The target is an anti-sigma factor antagonist from Planctomycetota, or possibly one domain of it: MTIATAHCFYVERVRDVTVVCFTVNGLDEDNYEAVSEELLEFVTLVTANGPAQVVVELSPIRRIDELGVAMLHALHDSIAEAGGTTIFCRLSPVVSSAIREAGLLSTFDIRNTRGDAMWSF

The starting design is a 69-residue minibinder: SKIEEIIELLEKKGKNSPKAKRVAKKLRKRLKENPGNLKVLDVIFWIKVGLGFSLYELAERIIEKIRRL

A model of the two together, with the target as the first chain:
């Protein structure tokens, strides 16, 4: 899938699962507007024809603030509202800690690897 | 319109809430850039990002109002 302005992540399709792979190293106040614009476009496209199965790979992310966590939460909720499922994988300790501090550890489905996330579908 | 009413609500809240002020500014900018094309999904998404978990109850109340549009 080619997104005309997608500079913050790329998307892979593996069977019925859509995988979001970030190319930036941070999700924070410095880039949240650009990332959110691209995520909104992604959600609009991926949910257009029914519930989506989405895996979000976070291995490149080494910096995150509360806006970054809010972006992930908005992505998760938007997919869930359309009847879909989001699984996050390959979290760095910084990202894991931020999600815990936000109280979202029980809300997000988190797996160690893409393979583990894929097997859940 | 209802979207303009929601932006006005956020602007009013923004007097005492930096997060609400930031969201209101973002939505005003998008409305200027896309007159007549600001979609409900866009508004909901930016409210979720901008108000986040720290203003969760406000965000849920606003989103509920939007969905009744």
């Amino acid at each position: 899938m080619t997104i005309a302005t997608a500079h913050c992540f790329y998307v892979e399709r593996v069977r019925d699962v859509t995988v979001v792979c970030f190319t930036v190293n941070g999700l924070d106040e410095d880039n949240y507007e650009a990332v959110s614009e691209e995520l909104l476009e992604f959600v609009t496209l991926v949910t257009a024809n029914g519930p989506a199965q989405v895996v979000v790979e976070l291995s490149p992310i080494r910096r995150i603030d509360e806006l970054g966590v809010a972006m992930l939460h908005a992505l998760h909720d938007s997919i869930a509202e359309a009847g879909g499922t989001t699984i996050f994988c390959r979290l760095s300790p910084v990202v894991s800690s931020a999600i815990r501090e936000a109280g979202l550890l029980s809300t997000f489905d988190i797996r160690n690897t893409r393979g583990d996330a894929m097997w859940s579908f | 319109s209802k979207i303009e009413e929601i932006i006005e609500l956020l602007e009013k809240k923004g007097k005492n809430s930096p997060k609400a002020k930031r969201v209101a500014k973002k939505l005003r900018k998008r409305l200027k850039e896309n007159p007549g094309n600001l979609k409900v999904l866009d508004v909901i998404f930016w409210i979720k990002v901008g108000l986040g978990f720290s203003l969760y109850e406000l965000a849920e109340r606003i989103i509920e109002k939007i969905r009744r549009l």

The site is mostly helical. It mixes nonpolar target residues, including L40, A70, A74 and A102, with acidic ones such as E33, E37, E66 and D77. All structures and all gains or losses in binding below are computed, and none has been checked by experiment. Replacements always refer to the binder.

## Round 1: F45I

Problem: Binder F45, in helix 3, rests against target S36, L39, L40 and A74. What does F45I do?

Solution: It scores far below the starting design, which remains the current lead. No reliable complex is predicted. Isoleucine is also hydrophobic, but probably cannot cover the same surface as the broad ring.

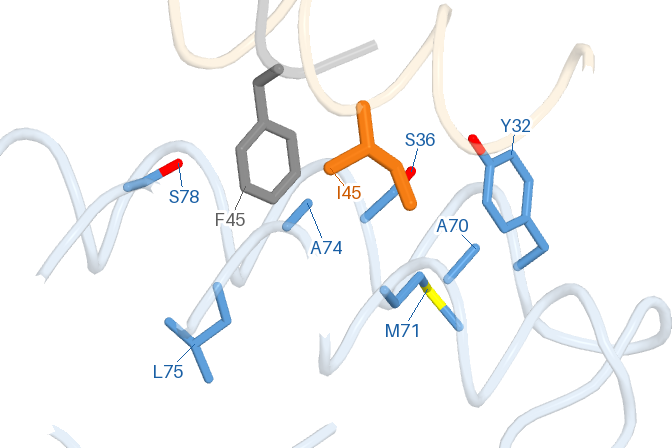
F45I near target S36 and A74, with the old side chain gray, the new one orange and target residues blue. Each close-up shows one of several predicted models, with close polar atoms joined by dashes; the discussion ignores those that don't recur across predictions.

## Round 2: R30K and F53M

Problem: Binder R30, in helix 2, forms a salt bridge with target E37, while loop residue F53 touches target E66 and A102. How do R30K and F53M fare?

Solution: The pair scores far above the current lead and is carried forward. K30 keeps the bridge. M53 retains the old contacts, adds target V69, A70 and L104, and makes a backbone hydrogen bond to E66. Flexible methionine may fit this patch better, although neither replacement is tested alone.

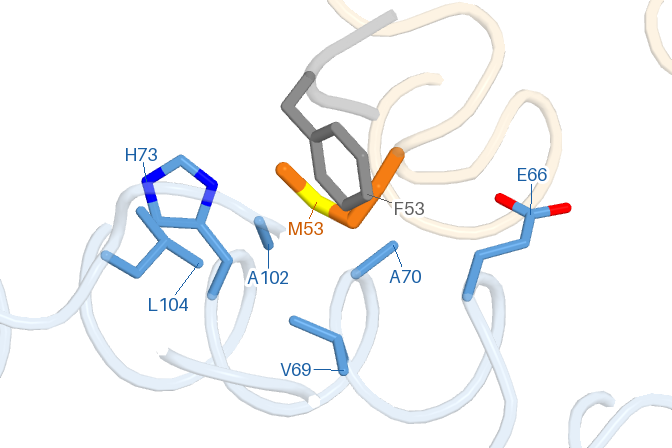
F53M among target E66, V69, A70, A102 and L104.

## Round 3: S54H

Problem: Binder S54, in the loop, hydrogen-bonds to target E66 through its backbone and side chain. What happens with S54H?

Solution: The score falls far below the current lead's. H54 has no stable contact with the target, suggesting that its ring cannot reproduce serine's close approach to the acid.

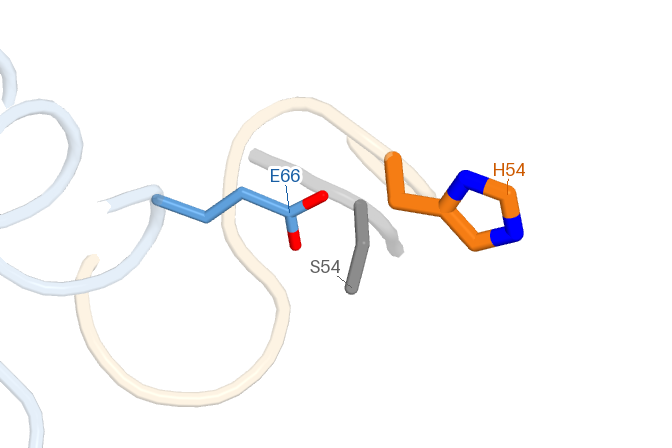
S54H beside target E66.

## Round 4: K26Y and G50L

Problem: Binder K26, in helix 2, pairs with target E33 and E37. G50, in helix 3, grazes target Y32 and L67. What about K26Y with G50L?

Solution: This variant scores far below the current lead and has no dependable placement on the target. Lost charge pairing, crowding where glycine left room, or both could be responsible.

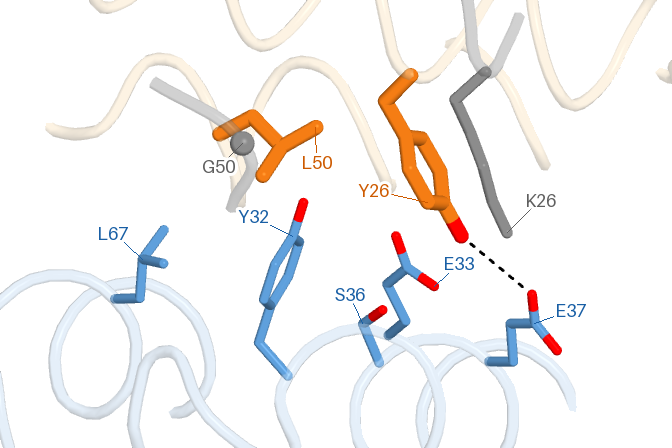
K26Y and G50L near target Y32, E33, E37 and L67.

## Round 5: V49A and M53K

Problem: Binder V49, in helix 3, meets target Y32 and M71, while M53 covers the patch around target V69 and L104. Where do V49A and M53K land?

Solution: They score far below the current lead, leaving the modelled complex uncertain. Alanine offers less packing surface and lysine brings charge to a largely nonpolar patch, so either could hurt.

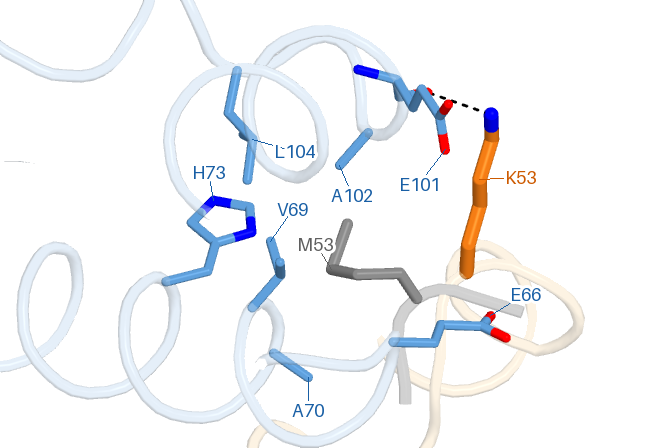
M53K facing target E66, V69, A102 and L104.

## Round 6: R22Y and Y56H

Problem: Binder R22, in helix 2, bridges to target E29 and both touches and hydrogen-bonds to target Y32. Y56, in helix 4, leans on target H73. What follows from R22Y and Y56H?

Solution: Together they score far below the current lead. No convincing bound arrangement emerges, so there are no contacts to show which replacement is responsible.

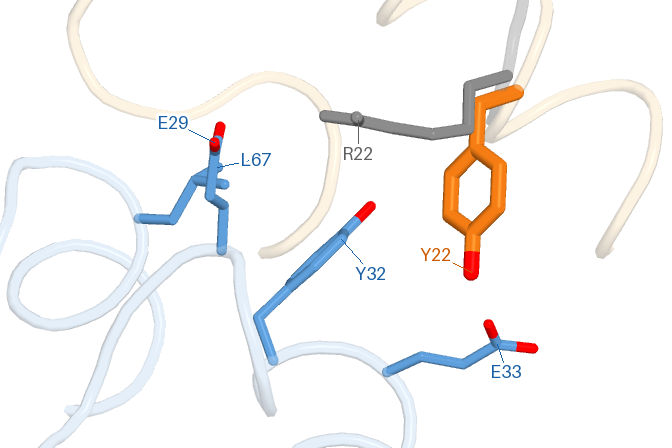
R22Y near target E29, Y32 and E33.

## Round 7: K19R

Problem: Binder K19, in helix 2, forms a salt bridge with target E66. Does K19R make a difference?

Solution: It scores above the current lead and takes its place. R19 keeps the bridge, while binder R22 loses its contacts with target E29 and Y32. Arginine's broader charged group might suit the acid here, but the contacts do not explain the gain.

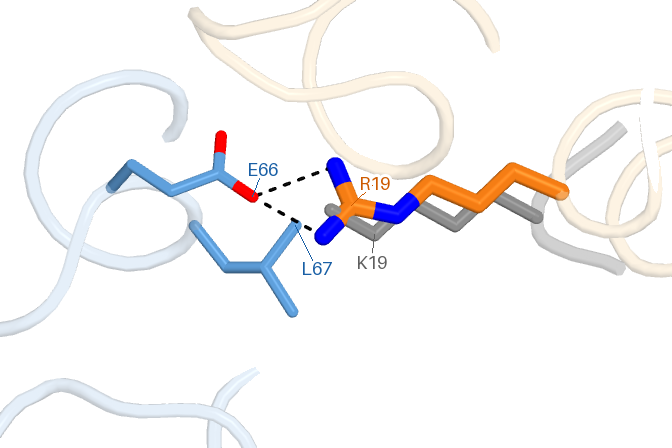
K19R beside target E66 and L67.

## Round 8: Y56R

Problem: Binder Y56 lies against target H73. What is the effect of Y56R?

Solution: The score is about level with the current lead's, and Y56 stays. R56 hydrogen-bonds to the backbone of target A102, which may offset the lost ring packing.

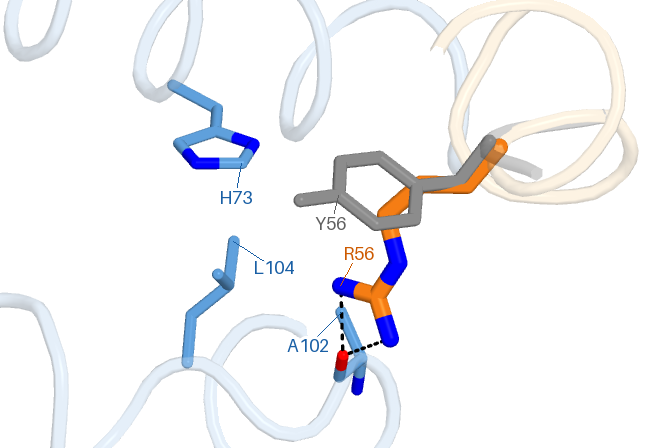
Y56R near target H73, A102 and L104.

## Round 9: L10I and K13E

Problem: Binder L10 and K13 sit in helix 1, without lasting target contact. How do L10I and K13E compare?

Solution: They score above the current lead, and both are kept. Neither new residue engages the target, so direct contacts offer no explanation. An effect on the binder's own packing or charge is possible.

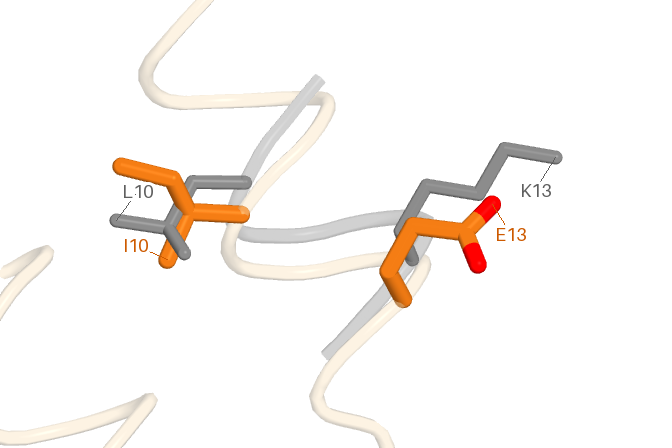
L10I and K13E, with no target residue close enough to draw.

## Round 10: L51I and G52P

Problem: Binder L51 ends helix 3 and G52 begins the loop. Both brush target E66 and L67, and G52 also skims A70. What comes of L51I with G52P?

Solution: The result scores far below the current lead. P52 presses against target E66 and L67, but I51 makes no stable contact. Target E66 loses its bridge to binder R19 and a backbone hydrogen bond from M53. Rigid proline may distort the turn, though isoleucine could contribute.

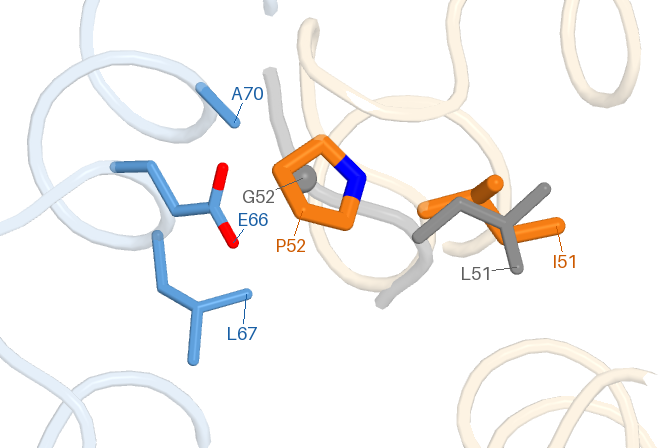
G52P and L51I near target E66, L67 and A70.

## Round 11: D42F and M53N

Problem: Binder D42, in helix 3, touches target L40, and M53 spans target E66, V69, A70, A102 and L104. What do D42F and M53N bring?

Solution: They score far below the current lead. F42 still meets target L40, but N53 trades the whole patch for a hydrogen bond to target H73. Asparagine is probably too short and polar to stand in for methionine.

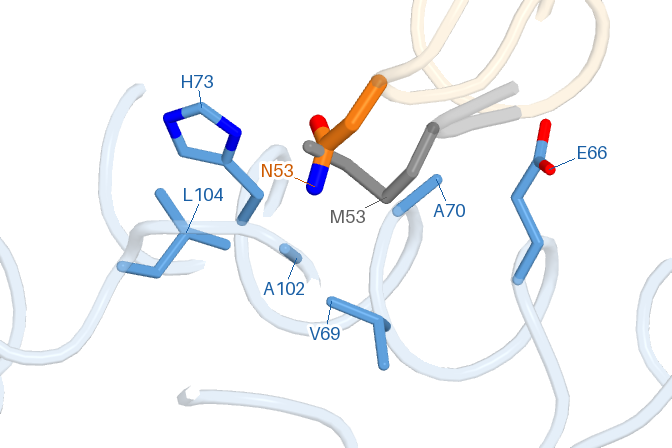
M53N among target V69, A70, H73 and L104.

## Round 12: R19K

Problem: Binder R19 now touches target L67 as well as pairing with E66. What happens on reverting it with R19K?

Solution: The variant scores about the same as the current lead, which keeps R19. Lysine holds the bridge, and binder R22 regains target E29 and Y32. Given round 7, arginine's advantage appears to depend on the surrounding sequence.

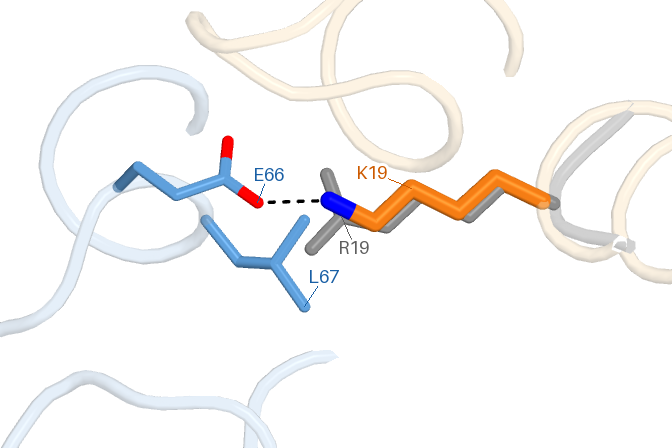
R19K beside target E66 and L67.

## Round 13: R22Y and G52H

Problem: Binder R22 currently pairs with target E33, while G52 lightly contacts target E66, L67 and A70. How does R22Y fare with G52H?

Solution: This combination scores far below the current lead. Y22 hydrogen-bonds to target Y32 and E33, and H52 packs where glycine only grazed. However, binder R19 and K26 lose their bridges to target E66 and E37, respectively, and M53 loses a backbone hydrogen bond. The added bulk may push established contacts apart.

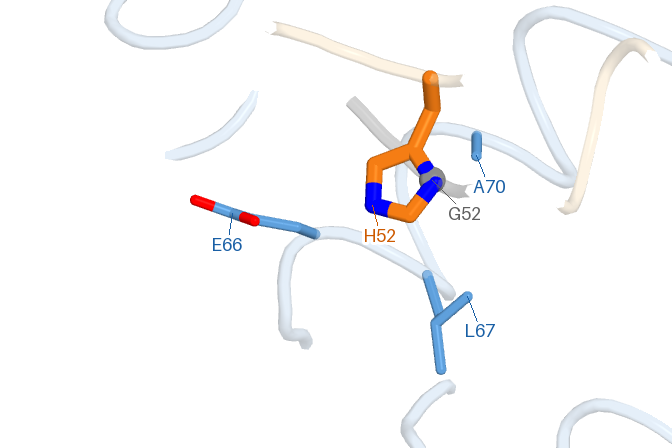
G52H against target E66, L67 and A70.

## Round 14: R22A and S54E

Problem: Binder R22 bridges to target E33, and S54 touches and hydrogen-bonds to target E66. Where do R22A and S54E leave the design?

Solution: It scores roughly even with the current lead, and neither replacement is adopted. A22 loses contact. E54 keeps the packing and backbone hydrogen bond despite facing a like charge. Since H54 lost that bond, it may matter more than serine's hydroxyl.

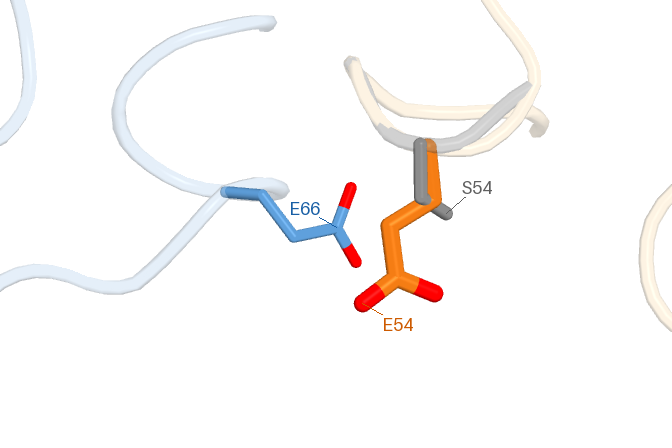
S54E beside target E66.

## Round 15: E57D

Problem: Binder E57, in helix 4, has no persistent target contact. Does E57D change anything?

Solution: The score hardly moves, and the current lead stands. D57 also stays clear of the target, so shortening this acid probably matters little.

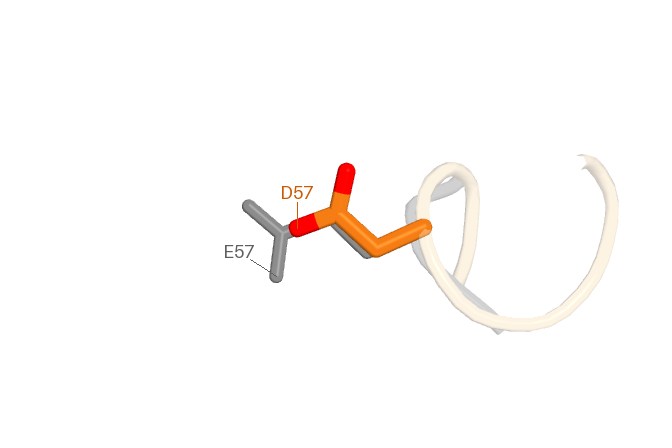
E57D, with no target residue near enough to show.

## Round 16: R19H

Problem: Binder R19 pairs with target E66 and rests on L67. What does R19H do?

Solution: It scores below the current lead. H19 only just reaches target E66, and the bridge is gone. Shorter and mostly uncharged, histidine seems unable to do what lysine and arginine both can.

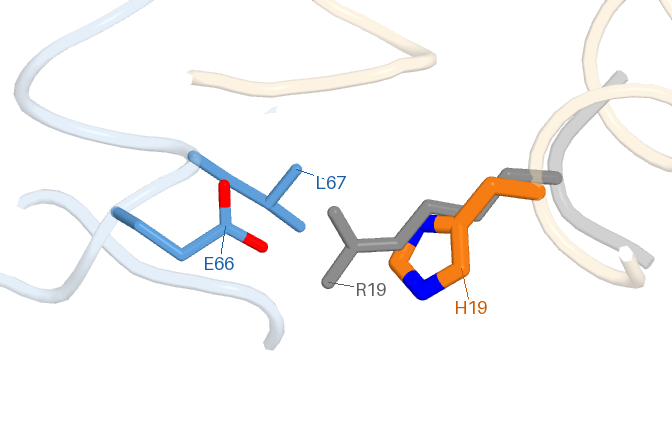
R19H near target E66 and L67.

## Round 17: R19I and V49M

Problem: Binder R19 engages target E66 and L67, while V49 sits against target Y32. What about R19I with V49M?

Solution: The pair scores far below the current lead, and no trustworthy complex is predicted. Isoleucine cannot form a salt bridge, and methionine may overfill valine's space, but their effects cannot be separated.

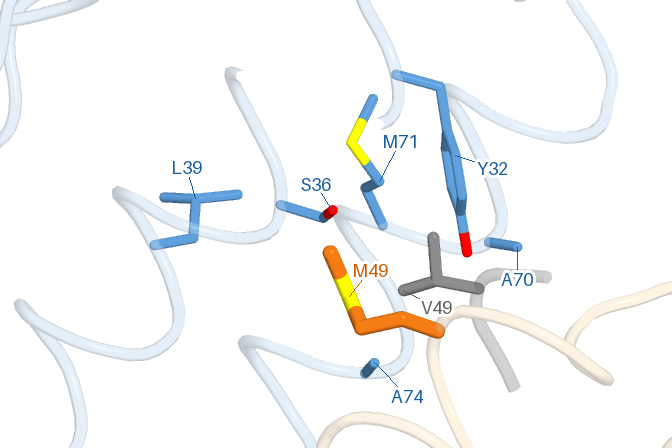
V49M among target Y32, L39, M71 and A74.

## Round 18: W46T and K48Y

Problem: In helix 3, binder W46 lies across target E33, S36, E37 and L40. K48 touches target A74 and pairs with D77. How do W46T and K48Y fare?

Solution: They score far below the current lead, with the binder's position unresolved. Losing a large ring, a complementary charge or both is the likely cause.

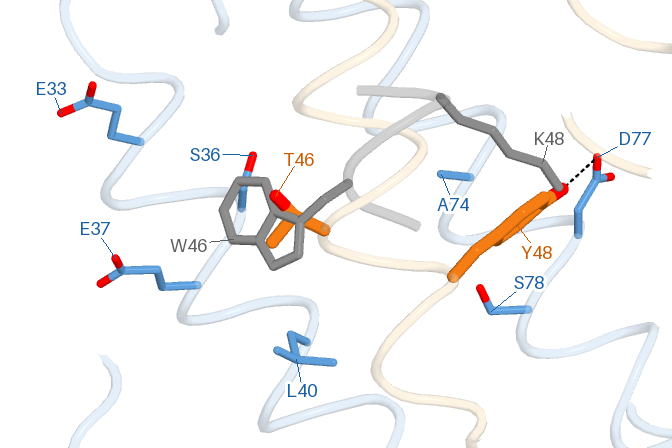
W46T and K48Y near target E33, L40, A74 and D77.

## What this target wants

The best design comes from round 9. It carries L10I, K13E, K19R, R30K and F53M, scores far above the start and has a confidently predicted interface.

Its sequence is: SKIEEIIELIEKEGKNSPRAKRVAKKLRKKLKENPGNLKVLDVIFWIKVGLGMSLYELAERIIEKIRRL

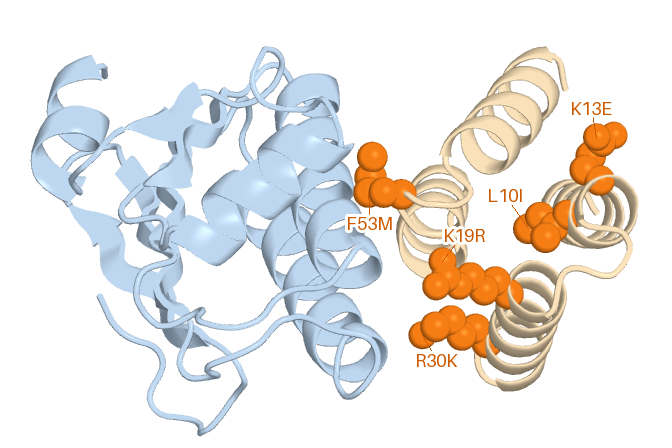
The final complex, with the target pale blue, the binder pale orange and side chains that differ from the start as orange spheres.

The predictions favor a hydrophobic face on binder helix 3, with aromatic F45 against target L40 and A74. Bulky W46 and compact V49 complete that face, although they were only changed alongside other positions. In the binder's loop, a flexible, nonpolar side chain at 53 appears to suit the patch around target V69, A102 and L104. Position 54 seems to need a residue that preserves its backbone hydrogen bond to target E66.

Around this core, the predictions favor long, positive side chains facing the target's acids. The clearest case is arginine or lysine at binder position 19, opposite target E66. Binder K26, K30 and K48 make similar bridges, while R22 looks more dispensable.

The computed results argue against shrinking the core aromatics, making position 53 polar or removing the charge at 19. With the caution due to paired replacements, they also favor leaving binder G50 and G52 small, since new contacts at 52 came with the loss of established ones to target E66.